Client: My target is the Toprim domain of the recombination protein RecR from Chloroflexus aurantiacus, and my binder is a nanobody.

Target sequence: TKICVVEEPLDVLAIERTGAYRGLYHVLHGHIAPLEGIYREDLKIEELLARVRSEPVQEVILATNPNTEGEATAFLLLRDLAPLGVRVTRPARGLP

Starting nanobody: EVQLLESGGGEVQPGGSLRLSCAASGFTFSKYMMHWYRQAPGKQREWVSTIFSDGLPLYASSVKGRFTISRDNAKNTLYLQMSSLRAEDTAVYYCAKDIRSGRELSLDYYWGQGTLVTVKP

Where is the site?

Consultant: It spans a helical face of the target, from T68 through F75 to A82, and a neighboring strand and loop carrying R87 to R90. Numbering is sequential along each chain, with no antibody scheme. All structures and binding changes here are computed predictions, not observations.

Client: The first design swaps S to T at position 106 of the binder. Is binding increased, decreased, or unchanged?

Consultant: Increased, by prediction, so this becomes the baseline, the design we build on. Both residues only graze target L78 from CDR3, so the contacts don't explain the gain.

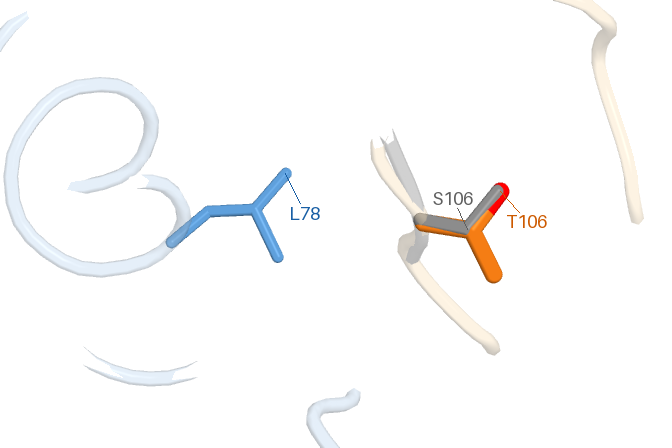
S to T at position 106, with the old side chain gray, the new one orange and target L78 blue. In every panel, a dashed line is a polar contact in that particular model; the discussion ignores those that don't recur across predictions.

Client: Up, down, or flat: binding after T to K at position 106?

Consultant: About flat, as modelled. Lysine brushes target L78 just as threonine does, suggesting room for a long, charged side chain. The baseline keeps T106.

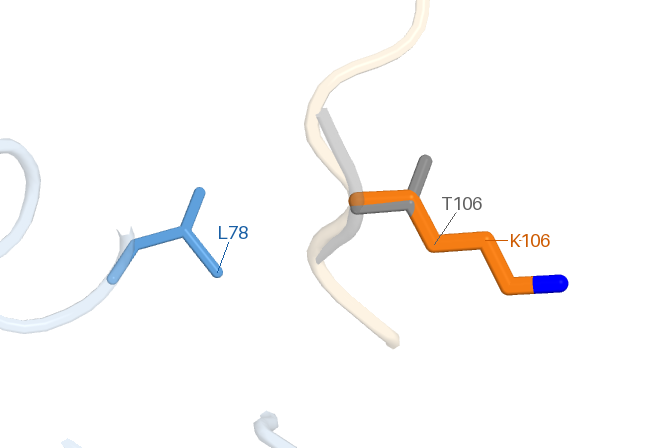
T to K at position 106, beside target L78.

Client: F to L at position 52: good idea or bad idea for binding?

Consultant: Good idea; predicted affinity rises. This CDR2 residue still rests against target T68, E71 and A72, while binder M33 and L58 gain packing on target F75 relative to the baseline. The smaller leucine may let its neighbors settle against the helix. L52 is carried forward.

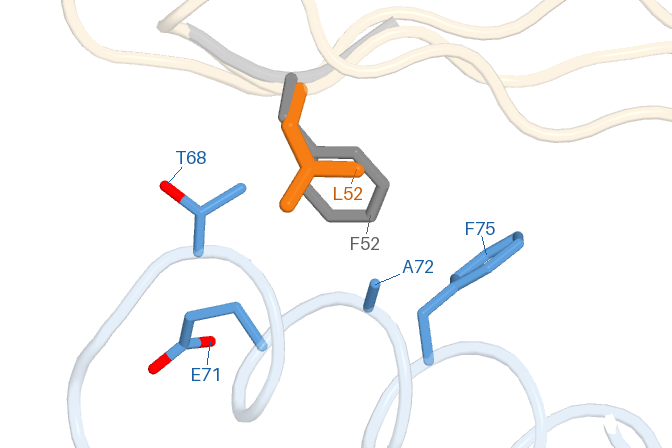
F to L at position 52, with target T68, E71, A72 and F75.

Client: How would you classify L to I at position 56?

Consultant: Predicted binding is decreased. In CDR2, leucine lies against target P34 and T68. Isoleucine keeps only P34, and binder L52 loses target E71. Branching nearer the backbone probably fits less well, despite equal size. L56 stays.

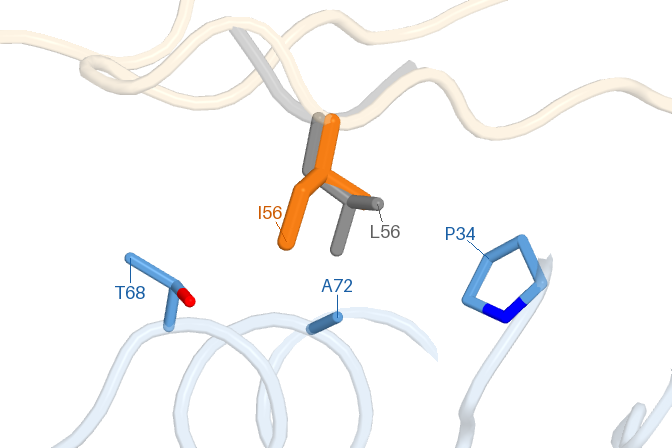
L to I at position 56, with target P34, T68 and A72.

Client: Up, down, or flat after L to Y at position 52?

Consultant: Far down, in the prediction. Leucine sits against target T68, E71 and A72, but the tyrosine design cannot be placed reliably, so its contacts are unknown. Since leucine also beats phenylalanine, a ring may be too bulky here, with the hydroxyl adding difficulty. We keep L52.

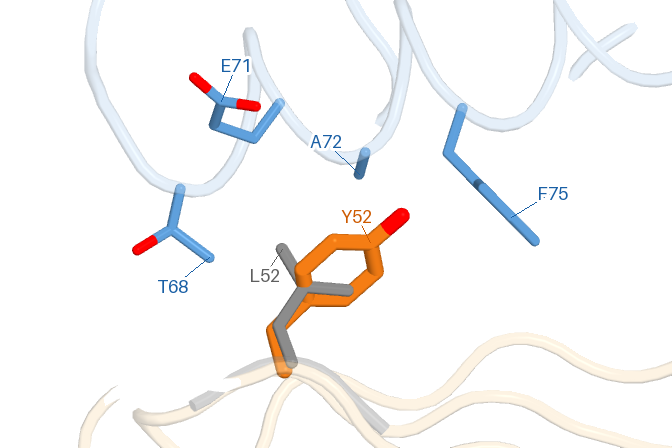
L to Y at position 52, with target T68, E71, A72 and F75.

Client: Is it a good idea to combine M to V at position 33, L to F at position 58 and R to Y at position 103?

Consultant: Bad idea; predicted binding drops sharply. In the baseline, CDR1's M33 meets target F75, CDR2's L58 covers target A72, F75 and L76, and CDR3's R103 makes a backbone hydrogen bond with target R90. No dependable arrangement emerges for the variant, and no single swap can be blamed. None is kept.

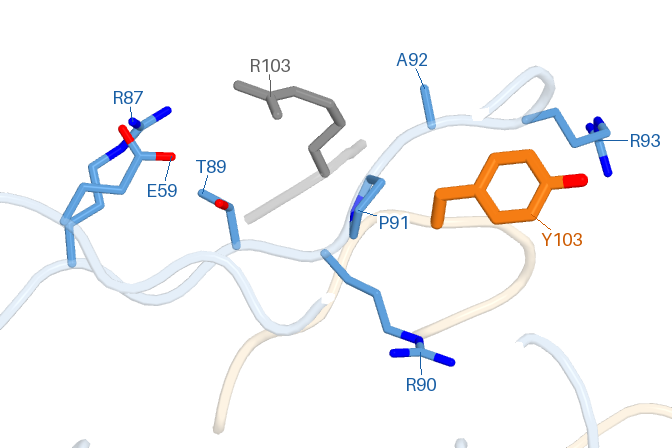
R to Y at position 103, laid onto the earlier design's pose near target T89, R90, P91 and A92.

Client: Classify M to N at position 34, L to Y at position 52 and R to M at position 100, taken together.

Consultant: Greatly decreased predicted binding, with no trustworthy pose. Binder M34 in CDR1 and R100 in CDR3 have no steady target contact, whereas L52 lies on the target helix. Y52 is damaging alone and could account for this, though the others may contribute. The baseline stands.

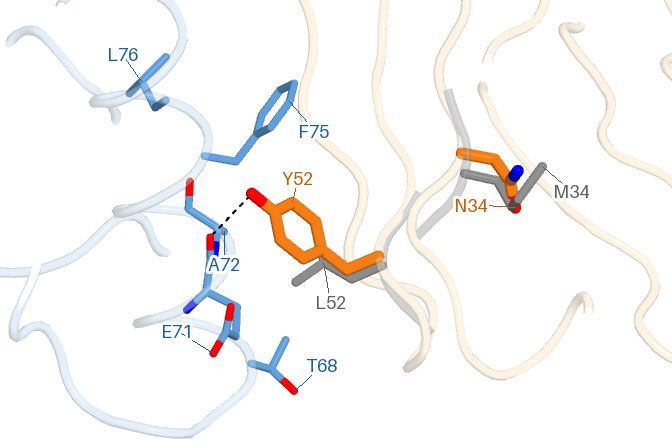
L to Y at position 52 and M to N at position 34, with target T68, E71, A72, F75 and L76.

Client: Up, down, or flat: R to K at position 100, R to D at position 103 and L to F at position 105?

Consultant: Up, as computed, and all three join the baseline. Binder position 100 still has no steady contact, and 103 keeps its backbone bond to target R90. F105 retains leucine's packing on target L78, V88 and R90 and its backbone bond to V88, and adds target L62, A74, F75 and T89. The ring may fill the hydrophobic space between helix and strand, and aspartate may suit the nearby target arginines, but neither effect is isolated.

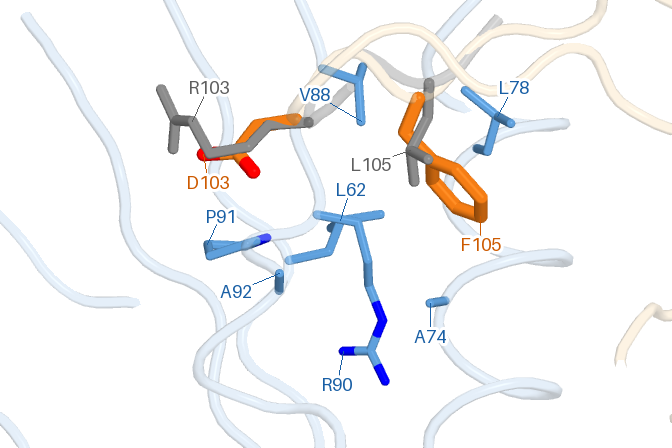
L to F at position 105 and R to D at position 103, with target L62, A74, L78, V88 and R90.

Client: Good idea or bad: H to A at position 35, L to G at position 58 and D to Y at position 103?

Consultant: Bad idea; expected binding falls steeply, and the complex is too uncertain to read. Beforehand, CDR1's H35 contacts target F75, binder L58 contacts target A72 and L76, and binder D103 bonds to target R90. Shrinking two side chains plausibly strips away packing, but the tyrosine's share is unknown. The baseline is unchanged.

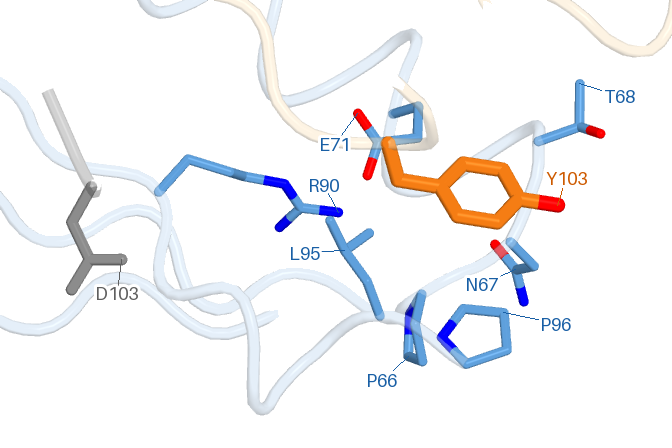
D to Y at position 103, superimposed on the earlier design's pose, with target N67, E71 and R90.

Client: Does L to Y at position 107 leave binding increased, decreased, or unchanged?

Consultant: Strongly decreased, by prediction. This CDR3 leucine nestles among target L78, R79 and A82, while the tyrosine design has no credible placement. A larger ring with a polar tip may not fit there. L107 remains.

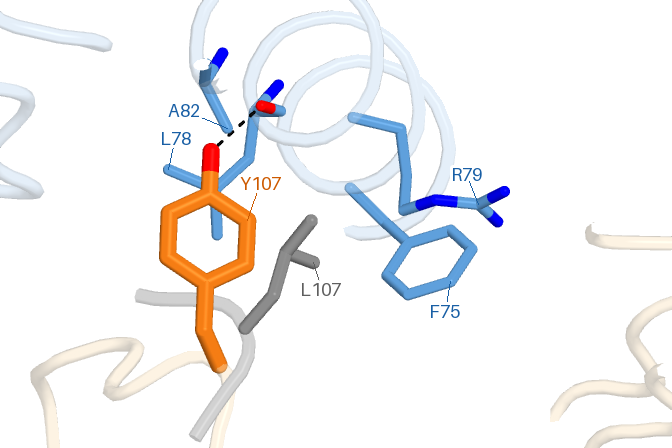
L to Y at position 107, with target F75, L78, R79 and A82.

Client: Which way does binding go after T to S at position 106?

Consultant: Far down, as modelled. Threonine only skims target L78, yet restoring serine leaves the binder's position unresolved. The direction agrees with the first design, though the contacts don't explain it. T106 stays.

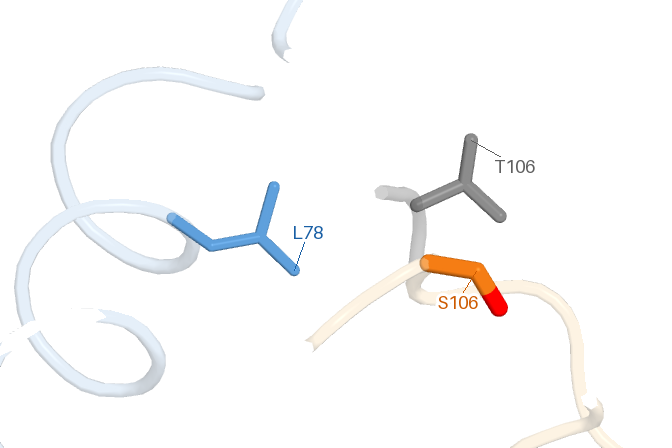
T to S at position 106, overlaid on the earlier design's pose beside target L78.

Client: L to S at position 52: good idea or bad?

Consultant: Bad idea; computed binding drops a long way, with no reliable pose. Small, polar serine probably cannot replace leucine's packing on target T68, E71 and A72. Alongside the aromatic results, that suggests a medium-sized hydrophobic residue fits best, and we keep leucine.

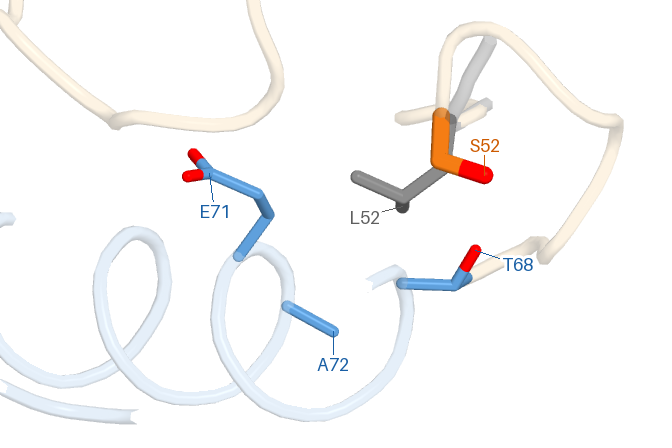
L to S at position 52, laid onto the earlier design's pose with target T68, E71 and A72.

Client: Classify the effect of L to N at position 56.

Consultant: Greatly decreased, in the prediction. Leucine's packing on target P34 and T68 gives way to glancing contact with target L35 and T68. A baseline hydrogen bond from binder framework Y37 to target R79 also disappears. A polar amide seems a poor partner for the proline's nonpolar ring. L56 is retained.

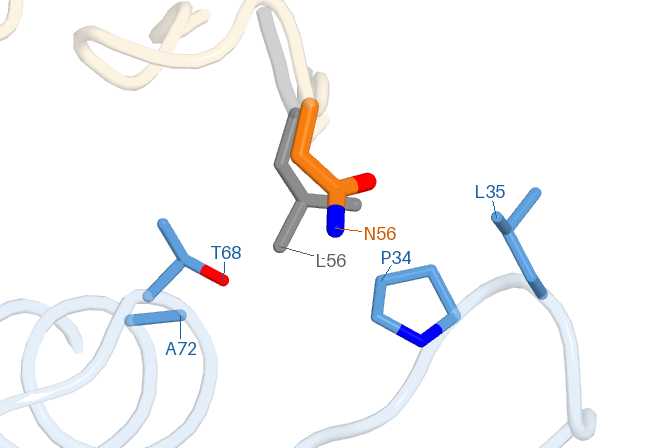
L to N at position 56, with target P34, L35, T68 and A72.

Client: Up, down, or flat: F to I at position 105?

Consultant: Flat; predicted binding is about the same. Isoleucine holds target L78, V88 and R90 and the backbone bond to V88, but gives up L62, A74, F75 and T89. Binder Y37 also loses its bond to target R79. Apparently neither that bond nor the ring's extra reach is essential, which cautions against crediting F105 alone for the earlier gain. The baseline keeps F105.

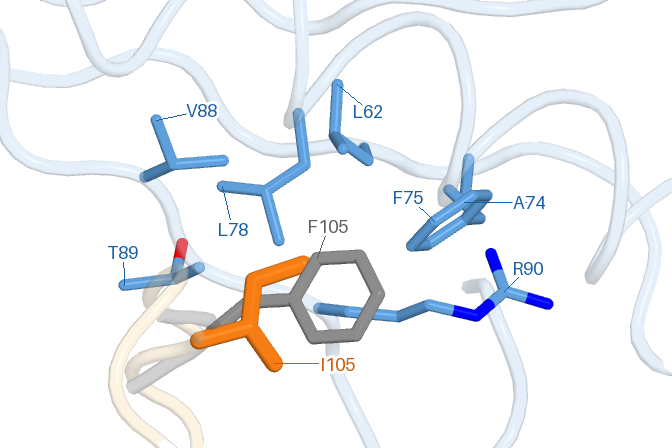
F to I at position 105, with target L62, A74, F75, L78, V88, T89 and R90.

Client: Is T to V at position 106 a good idea or a bad one?

Consultant: A bad one; predicted binding drops. Both residues just graze target L78. Their shapes are similar, so threonine's hydroxyl might seem important, but serine has one and does poorly, while lysine lacks one and holds level. The contacts offer no explanation. T106 stays.

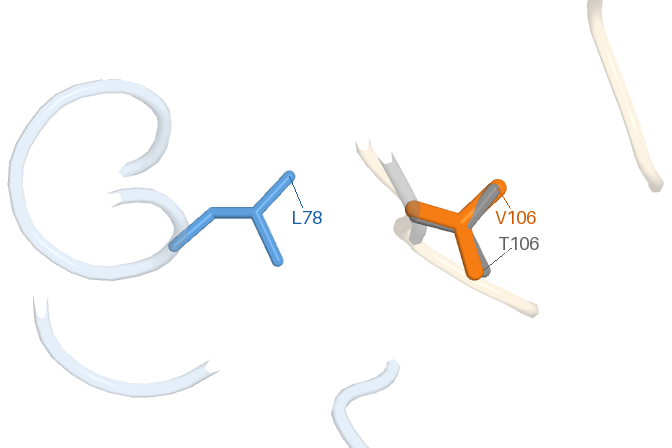
T to V at position 106, beside target L78.

Client: Increased, decreased, or unchanged with L to F at position 58 alone?

Consultant: Sharply decreased, as computed. Leucine lies against target A72 and L76, and with phenylalanine no convincing complex forms in the model. The ring probably crowds the helix. This swap could also suffice to explain the earlier combination containing it. We keep L58.

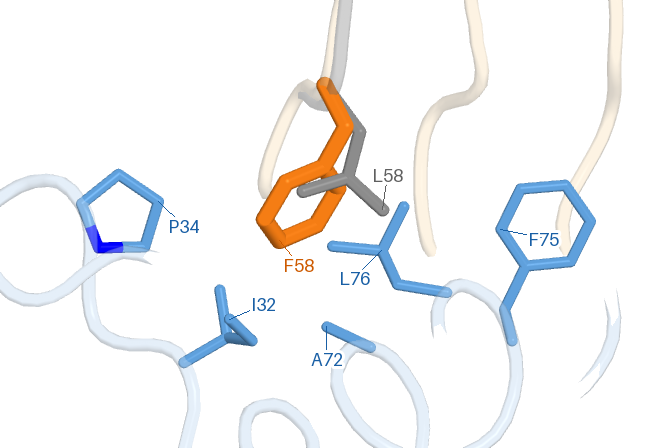
L to F at position 58, superimposed on the earlier design's pose with target A72, F75 and L76.

Client: Up, down, or flat: T to F at position 50, D to F at position 103 and F to L at position 105?

Consultant: Far down, by prediction. In the baseline, CDR2's T50 meets target F75, while binder D103 and F105 bond to the backbone of target R90 and V88. The variant's contacts cannot be established. Leucine at 105 is tolerated in earlier designs, so the new rings are likelier causes, though unproven. Nothing carries forward.

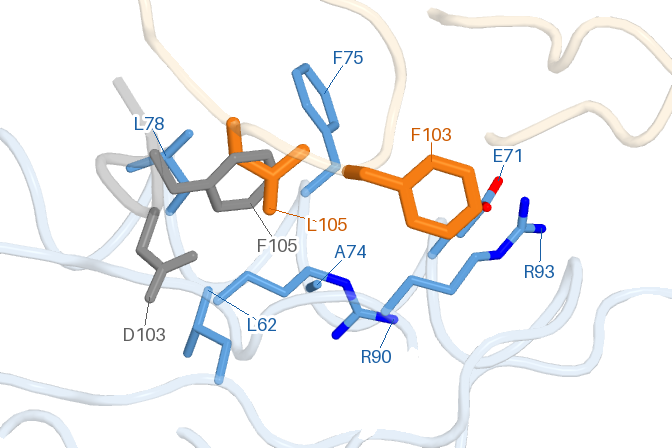
F to L at position 105 and D to F at position 103, with target L62, F75, L78 and R90.

Client: Good idea or bad: D to R at position 103, F to L at position 105 and Y to E at position 109?

Consultant: Bad idea; modelled binding drops heavily, although both backbone bonds survive. Binder R103 adds contact with target A92, while L105 loses target L62, A74 and F75. At CDR3 position 109, tyrosine's light touch on target F75 vanishes. Reduced packing and altered charge could both matter, but they cannot be separated. The baseline holds.

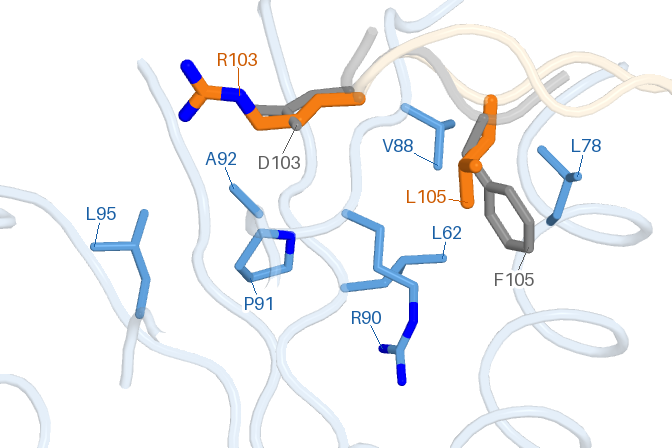
F to L at position 105 and D to R at position 103, with target L62, L78, V88, R90 and A92.

Client: Classify T to L at position 50, D to Y at position 103 and E to W at position 104.

Consultant: Greatly decreased predicted binding, with no dependable placement. In the baseline, binder T50 touches target F75, D103 bonds to target R90, and E104 packs and forms a salt bridge with target R87. Tryptophan cannot make that charge pair, but all three swaps add bulk, so the cause stays open. None is adopted.

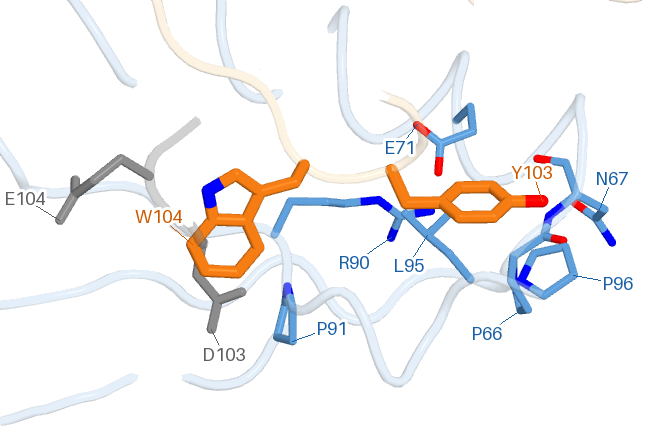
D to Y at position 103 and E to W at position 104, laid onto the earlier design's pose with target E71, R90 and P91.

Client: Which design is best overall?

Consultant: The one carrying F to L at position 52, R to K at position 100, R to D at position 103, L to F at position 105 and S to T at position 106. It is predicted to bind far better than the start, with moderate confidence in its interface.

Final sequence: EVQLLESGGGEVQPGGSLRLSCAASGFTFSKYMMHWYRQAPGKQREWVSTILSDGLPLYASSVKGRFTISRDNAKNTLYLQMSSLRAEDTAVYYCAKDIKSGDEFTLDYYWGQGTLVTVKP

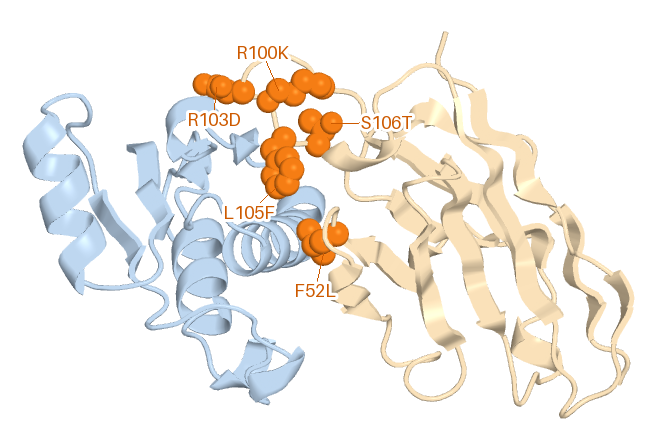
The whole final complex, with the target pale blue, the binder pale orange and side chains that differ from the start as orange spheres.

Client: What does this target want from a binder?

Consultant: The predictions favor closely fitted hydrophobic packing along its helix, with leucines at binder positions 52, 56, 58 and 107. Binder M33, H35, W47 and T50 surround target F75, and D54 hydrogen-bonds to target T68, though none of these is tested alone.

Along the strand and loop, they favor a CDR3 that pairs its backbone with target V88 and R90, with a hydrophobic F or I at 105. Binder D103 and the E104 salt bridge to target R87 belong to the best design, but their separate value is unknown. At 106, they prefer threonine to serine or valine despite little contact, and lysine does about as well where tried.

They argue against aromatic rings at 52, 58 and 107, small polar residues at 52 and 56, and even isoleucine at 56. On this helix, the predictions favor leucine's particular shape over added bulk.